# Side-chain swaps in a nanobody against 7,8-dihydroneopterin aldolase

Target, 7,8-dihydroneopterin aldolase from Gammaproteobacteria: MTDRIIIRDLRVRAIVGVNRWEKAAPQVVGVDLEIGADVAKAAEADEIAATVDYKRVSRDIAALAESRSYELIETMAEAIASLVLGEHGAQWVRVTARKPFALRNARDVGVVIERGDLKREDE

Starting binder, a nanobody (VHH) of 122 residues: QVQLVESGGGVVQPGRSLRLSCAASGFSSSIIKMGWYRQAPGKQRELVASIGTIFDRTNYADSVKGRFTISRDNSKNTMYLQMNSLKPEDTAVYYCATTELIGFRILPNAHWGQGTQVTVSS

A model of the two together, with the target as the first chain:
């Protein structure tokens, strides 16, 4: 299965970084998600219960981001992946997390991770 | 290393209740979900209920919705299954299990307990 639900540029407030000034206040972190889903099956049922509830995913990611601080953006990305796979019924997720202004001459710096298995789970 | 021990099974009459417990030791951050499964004689093991480890979101098999409740007590590393209005069809060995994210892969049911028997008969 290669079908995916996408969320682009979900903006969440998070404390991310090792520097004292980064720890003093939240930054706006940009998050992209690709979540493995059977789009044909969801369309056939035409019901929110037949698919990943992207509104609930988005609210949970925002809550998770605000509930913790992270020294590394990598750690935040891992936590987001774990949340999506463990609590939202996804079998695979790609997470991009971006931290603006981490470098003087770059708009943002971030990480992309992929977790899970795109293959259909039969068990 | 995660170790899981189930308890609370027994023989009960239809309509009665049981509460299963799953005590966990060696918990790690790789565990993203926990669940109760059951296996009746001659049948495949099936998911009964699951609970996420971050926000405690629950999911139930249709056959137990409204009768069974899964919960966690994180302070004691214990998961529970409250089973109300038991039916003969609920007779099975009940197992607790973890789902882990290790590296880039999901390991469904990475650890299992030994199981506890529930028998519902008149």
């Amino acid at each position: 299965m290669t079908d995916r639900i996408i969320i682009r540029d979900l903006r969440v407030r998070a404390i991310v970084g090792v520097n004292r000034w980064e720890k003093a206040a939240p930054q706006v972190v940009g998050v992209d998600l690709e979540i493995g889903a059977d789009v044909a099956k969801a369309a056939e049922a035409d019901e929110i219960a037949a698919t990943v509830d992207y509104k609930r995913v988005s609210r949970d990611i925002a809550a998770l981001a605000e509930s913790r601080s992270y020294e590394l953006i990598e750690t935040m990305a891992e936590a987001i992946a774990s949340l999506v796979l463990g609590e939202h019924g996804a079998q695979w997720v790609r997470v991009t997390a971006r931290k603006p202004f981490a470098l003087r001459n770059a708009r943002d710096v971030g990480v992309v991770i992929e977790r899970g298995d795109l293959k259909r789970e039969d068990e | 290393q995660v170790q899981l021990v189930e308890s609370g099974g027994g023989v009960v009459q239809p309509g009665r209740s049981l509460r299963l417990s799953c005590a966990a030791s060696g918990f790690s951050s790789s565990i993203i979900k926990m669940g109760w499964y059951r296996q009746a004689p001659g049948k495949q093991r099936e998911l009964v209920a699951s609970i996420g480890t971050i926000f405690d979101r629950t999911n139930y098999a249709d056959s137990v919705k409204g009768r069974f409740t899964i919960s966690r007590d994180n302070s004691k590393n214990t998961m529970y299954l409250q089973m109300n209005s038991l039916k003969p069809e609920d007779t099975a060995v009940y197992y607790c299990a973890t789902t882990e994210l290790i590296g880039f892969r999901i390991l469904p049911n990475a650890h299992w307990g030994q199981g506890t028997q529930v028998t519902v008969s008149s």

The site comprises two helical stretches of the target, R56 to L64 and A79 to E87, the loop that follows them, and a strand and loop at R115 to D117. The binder's second complementarity-determining region (CDR2) lies against the helices and hydrogen-bonds to target E87 through its backbone. CDR1 rests on target S82, L85 and G86, while CDR3 reaches from target L85 to G116.

Numbering is sequential along each chain and follows no antibody scheme. All structures and outcomes are computed predictions, with nothing measured in the laboratory. Each candidate is built on the running best and compared with it.

## 1. F to G at position 104

Swapping F to G at position 104 improves predicted target engagement relative to the starting binder. Both residues join this part of CDR3 to target G116 by a hydrogen bond between backbones, so the contacts do not explain the gain. Glycine may let the loop settle more easily. G104 is carried forward.

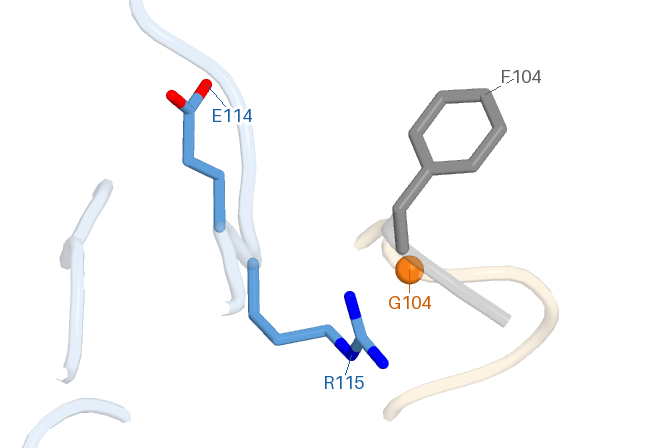
F to G at position 104, with the old side chain in gray, the new residue in orange and target E114 and R115 in blue. In every panel, a dashed line is a polar contact in that particular model; the description keeps to bonds found in a majority of the models.

## 2. F to V at position 55

For the candidate with F to V at position 55, predicted affinity declines. In CDR2, F55 lies against target D60, A63, L64 and L83, of which valine reaches only L83. The backbone bond to target E87 survives. Binder I54 gains contact with target L64 and binder D56 a backbone bond to E87, apparently too little to replace the ring's coverage in this setting. F55 stays.

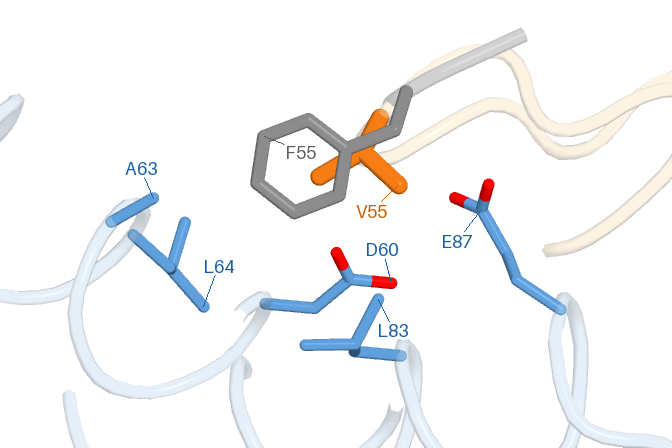
F to V at position 55, beside target D60, A63, L64, L83 and E87.

## 3. K to R at position 33

Relative to the running best, K to R at position 33 strengthens the modelled association. The CDR1 lysine only grazes target G86, whereas arginine rests against it and hydrogen-bonds to its backbone. Binder I54 also gains contact with target E87. The longer side chain, with its guanidinium group, probably has better access to the backbone near the helix end. R33 is carried forward.

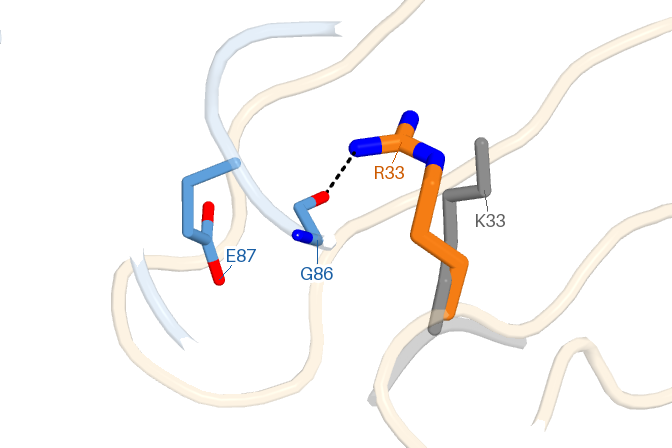
K to R at position 33, beside target G86 and E87.

## 4. S to T at position 28

With S to T at position 28, predicted engagement is comparable to that of the running best. Neither residue keeps contact with the target from this CDR1 position, so the added methyl group has no evident partner. S28 stays.

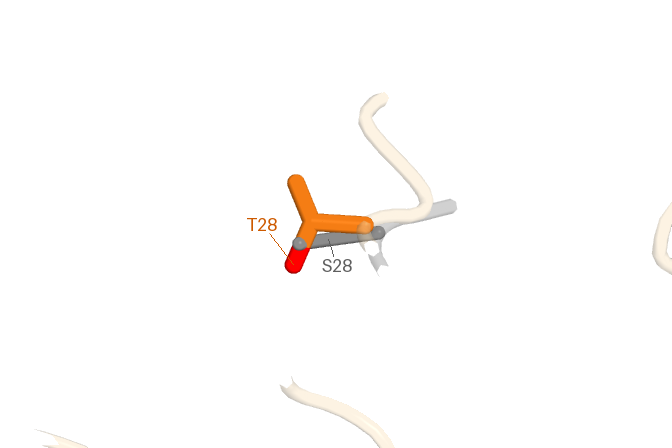
S to T at position 28, with no target residue near enough to draw.

## 5. R to K at position 57

For R to K at position 57, predicted affinity holds steady. The CDR2 arginine hydrogen-bonds to target H88 and the backbone of E87. Lysine trades these bonds for a salt bridge with target D60, but its charge lies near target R59 as well as R56. Binder R105 also loses its packing against target D117. Gains and losses plausibly cancel, and the swap is set aside.

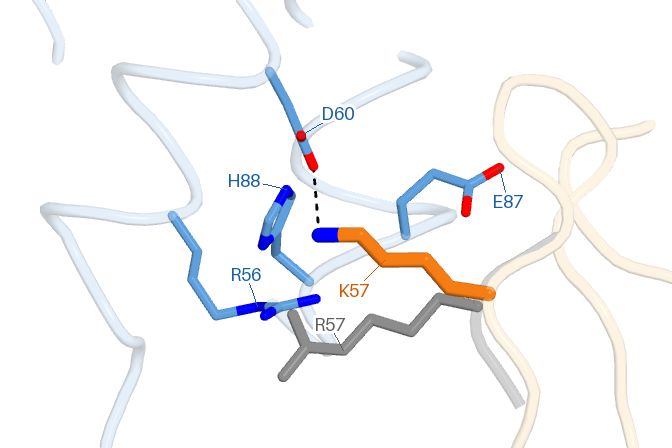
R to K at position 57, beside target R56, D60, E87 and H88.

## 6. D to G at position 56 and R to Y at position 57

Together, D to G at position 56 and R to Y at position 57 strengthen the predicted association. Binder D56 hardly meets target E87, whereas G56 bonds to it through the backbone. Y57 lies against target R56, D60, E87 and H88 and hydrogen-bonds to D60. Binder F55 and R105 lose packing against target L64 and D117, respectively.

The pair may relieve repulsion, removing an acid near target E87 and a positive charge near target R56. Neither swap can take sole credit, and both are carried forward.

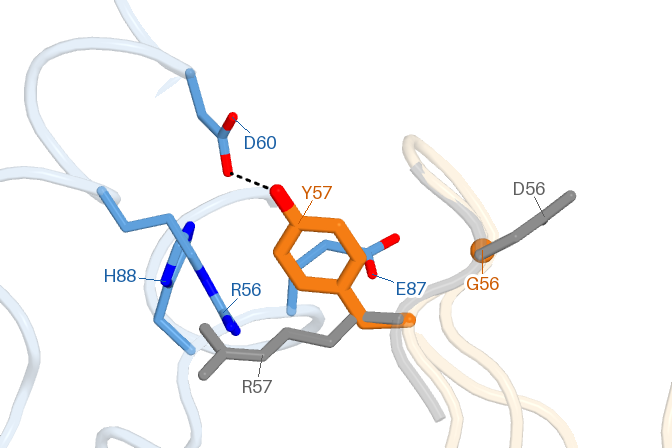
D to G at position 56 and R to Y at position 57, beside target R56, D60, E87 and H88.

## 7. S to N at position 28

Swapping S to N at position 28 leaves computed engagement about level with the running best. Like serine and threonine, asparagine finds no lasting partner on the target. S28 again stays.

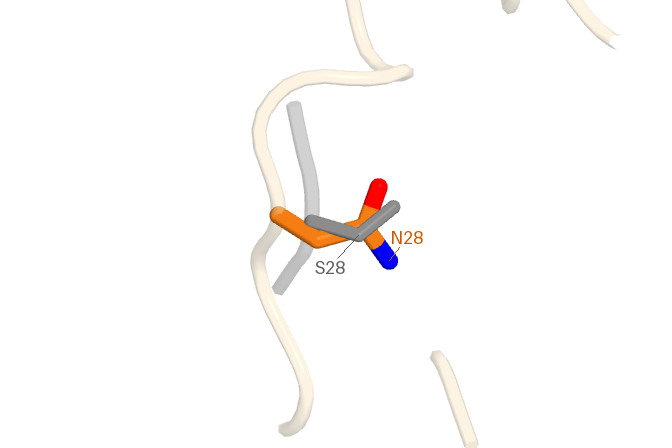
S to N at position 28, with no target residue close enough to show.

## 8. R to D at position 105

For the candidate with R to D at position 105, expected affinity falls. In CDR3, R105 forms a salt bridge with target D117. Aspartate puts a negative charge beside that acid, probably turning attraction into repulsion. R105 is retained.

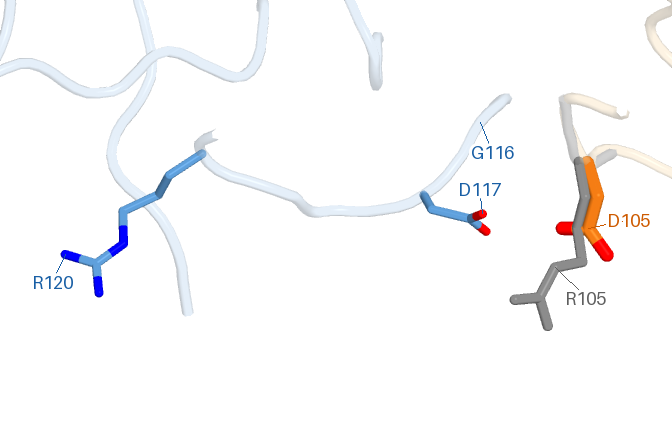
R to D at position 105, beside target G116, D117 and R120.

## 9. Y to T at position 57 and G to F at position 104

Relative to the running best, Y to T at position 57 with G to F at position 104 weakens the modelled association. Threonine bonds to target E87 but gives up tyrosine's contacts with target R56, D60 and H88. F104 keeps the backbone bond to target G116 and adds packing against R115, while binder F55 and R105 regain theirs against target L64 and D117.

Either swap could contribute, since threonine covers less surface and the second change reverses candidate 1. Neither is kept.

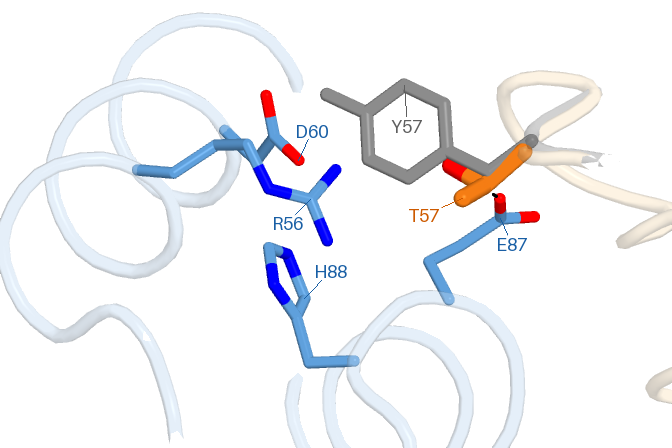
Y to T at position 57, beside target R56, D60, E87 and H88.

## 10. G to Y at position 52 and Y to R at position 57

Combining G to Y at position 52 with Y to R at position 57 greatly reduces predicted engagement. The binder cannot be placed reliably, so its new contacts are unknown. In the running best, G52 of CDR2 just brushes target G86 and E87, and there may be no room for a ring. Earlier designs accommodate R57, which casts suspicion on position 52 without isolating it. Both swaps are dropped.

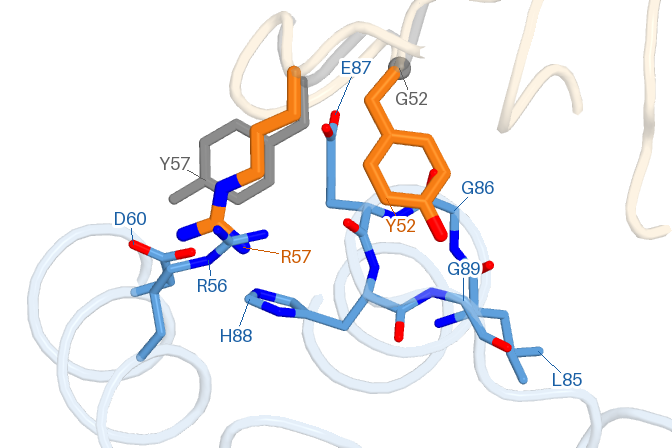
G to Y at position 52 and Y to R at position 57, laid onto the earlier design's pose beside target R56, D60, L85, G86, E87, H88 and G89.

## 11. L to I at position 101 and G to K at position 104

For L to I at position 101 with G to K at position 104, predicted affinity is essentially unchanged. In CDR3, isoleucine keeps leucine's contact with target L85 but exchanges R115 for S82. Lysine now lies against target R115 and preserves the backbone bond to G116. Packing seems to be redistributed without net benefit, and neither swap is adopted.

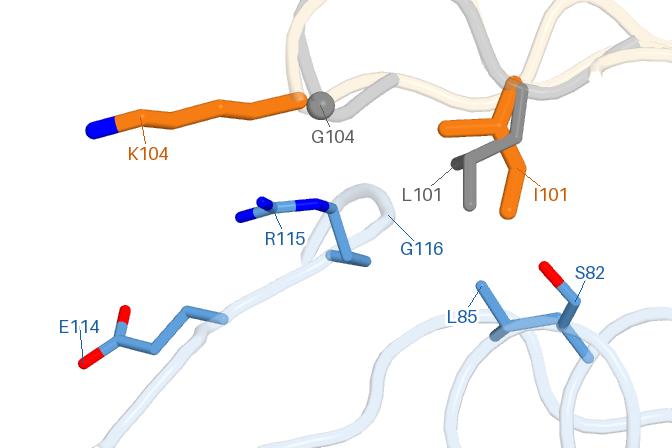
L to I at position 101 and G to K at position 104, beside target S82, L85, E114, R115 and G116.

## 12. Y to N at position 57

Against the running best, Y to N at position 57 weakens the computed association. Asparagine hydrogen-bonds to target R56 and E87, but loses the bond to D60 and the packing against R56, D60 and H88. Binder F55 regains target L64, while binder R33 loses packing against target G86. A small polar group appears to be a poor substitute for a side chain that spans this surface. Y57 stays.

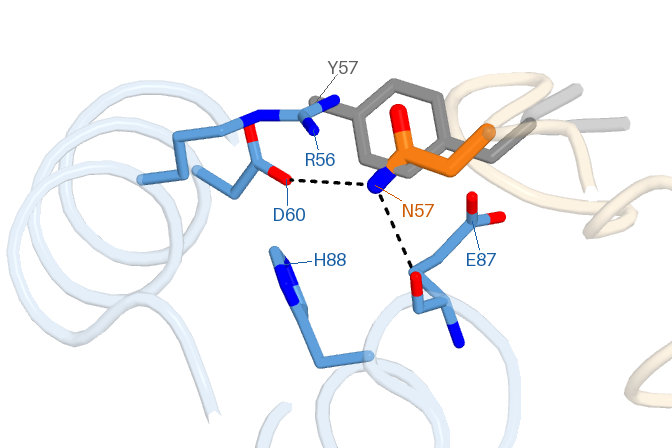
Y to N at position 57, beside target R56, D60, E87 and H88.

## 13. R to K at position 105

Swapping R to K at position 105 gives predicted engagement comparable to that of the running best. Lysine preserves the salt bridge with target D117. Taken with candidate 8, this suggests that the positive charge matters more than the group carrying it. R105 remains.

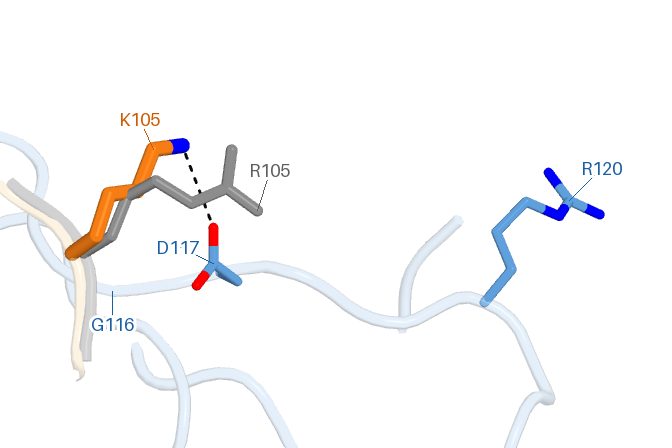
R to K at position 105, beside target G116, D117 and R120.

## 14. L to V at position 107

For L to V at position 107, modelled affinity holds steady. Although its CDR3 neighbour I106 lies against target L85, Q91 and G116, neither leucine nor valine makes a persistent contact here. The swap is not kept.

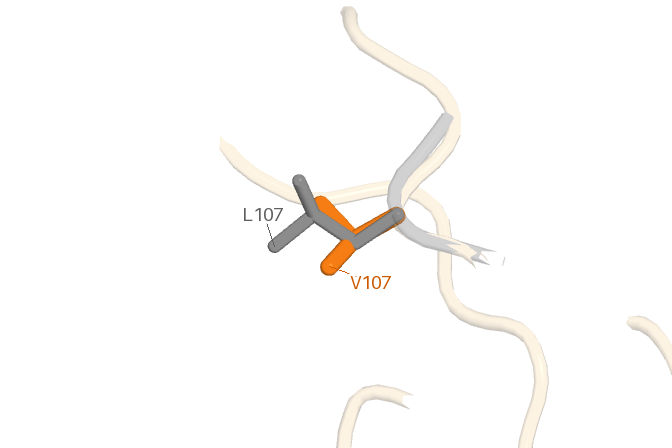
L to V at position 107, with no target residue near enough to draw.

## 15. F to V at position 55 and Y to R at position 57

Relative to the running best, F to V at position 55 with Y to R at position 57 does not appreciably alter the predicted association. Valine matches phenylalanine's current contacts with target D60, L83 and E87. Arginine spans target R56, E87 and H88 and forms a salt bridge with D60, perhaps offsetting the like charge of R56. Binder R33 loses packing against target G86.

Valine may cost less than in candidate 2 because F55 no longer reaches target A63 and L64, although the paired swaps could also mask each other. Neither is adopted.

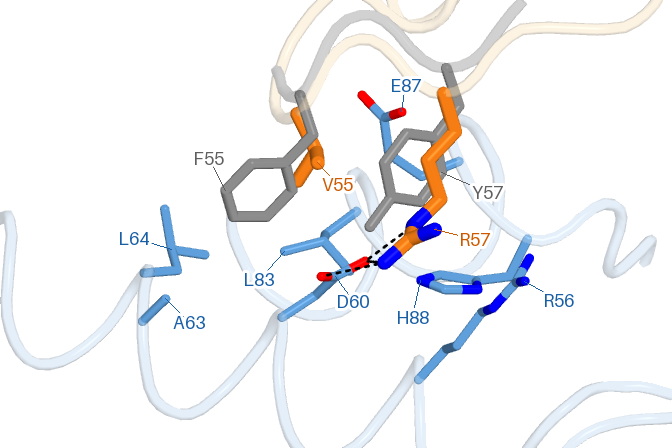
F to V at position 55 and Y to R at position 57, beside target R56, D60, A63, L64, L83, E87 and H88.

## 16. F to R at position 55

With F to R at position 55, computed engagement remains similar. Arginine loses the hydrophobic contact with target L83 but keeps its contacts with E87 and adds a salt bridge to D60. On this partly nonpolar, partly acidic patch, one interaction may stand in for the other. F55 stays.

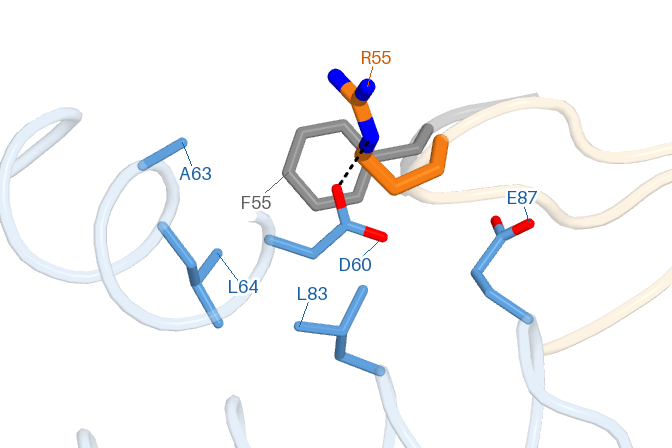
F to R at position 55, beside target D60, A63, L64, L83 and E87.

## 17. T to N at position 53 and R to E at position 105

For T to N at position 53 with R to E at position 105, predicted affinity declines sharply. In CDR2, asparagine keeps threonine's backbone bond to target E87. Glutamate loses the salt bridge with target D117 and only skims G116. The charge reversal is a likely contributor, as in candidate 8, but a cost at position 53 cannot be excluded. Both swaps are dropped.

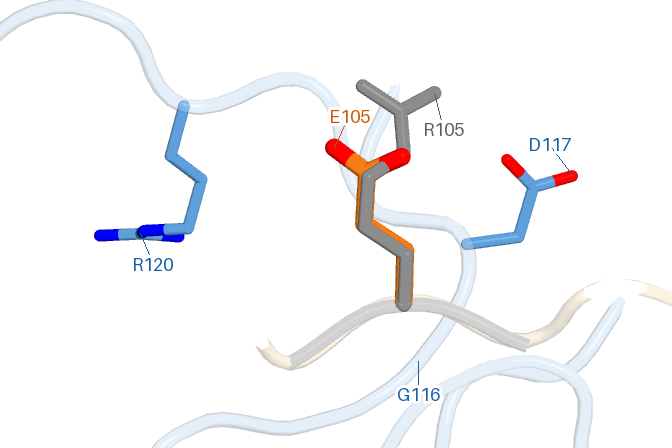
R to E at position 105, beside target G116, D117 and R120.

## 18. I to T at position 32

Compared with the running best, I to T at position 32 weakens the modelled association. The CDR1 isoleucine sits against target S82, L85 and G86, whereas threonine loses L85 and scarcely reaches the other two. The smaller, more polar side chain probably leaves this helix face poorly covered. I32 stays.

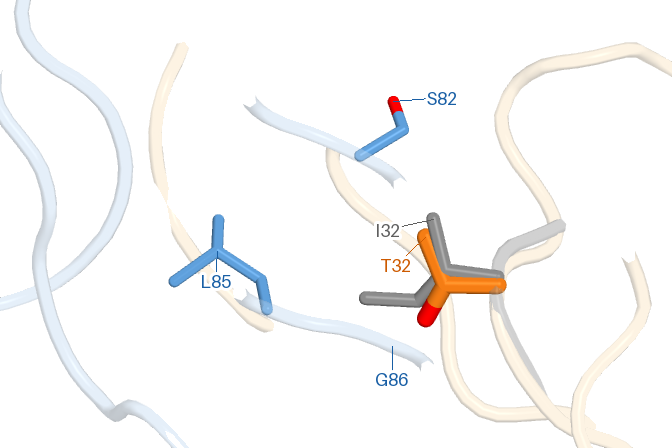
I to T at position 32, beside target S82, L85 and G86.

## The final design and what the target favors

The overall best is candidate 6, which is predicted to bind far better than the start. It carries K to R at position 33, D to G at position 56, R to Y at position 57 and F to G at position 104.

Final binder: QVQLVESGGGVVQPGRSLRLSCAASGFSSSIIRMGWYRQAPGKQRELVASIGTIFGYTNYADSVKGRFTISRDNSKNTMYLQMNSLKPEDTAVYYCATTELIGGRILPNAHWGQGTQVTVSS

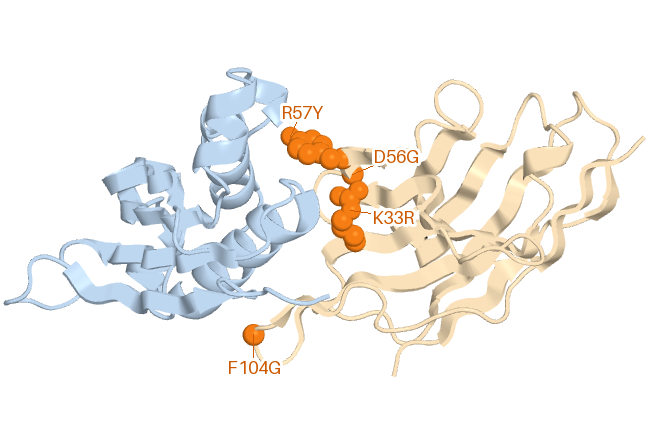
The whole final complex, with the target in pale blue, the binder in pale orange and the side chains that differ from the start as orange spheres.

The predictions favor a CDR2 whose backbone, from position 53 to 57, hydrogen-bonds to target E87. The best design has glycine at 56 and a large side chain at 57 spanning target R56, D60 and H88. Tyrosine serves there, as does arginine alongside V55. Position 55 accepts phenylalanine or arginine, while tolerance of valine depends on its neighbours.

On either side, the models favor hydrophobic cover of target L85 by binder I32, L101 and I106, with arginine at 33 reaching the backbone of target G86. Binder position 104 bonds to target G116 through its backbone and fares better as glycine than as phenylalanine. Position 105 calls for a positive charge facing target D117.

The changes to avoid, on these predictions, are an acid at binder position 105, a small polar residue at 32 or 57 and, less certainly, bulk at 52. The swaps at 28 and 107, which lack stable contact with the target, offer no predicted gain.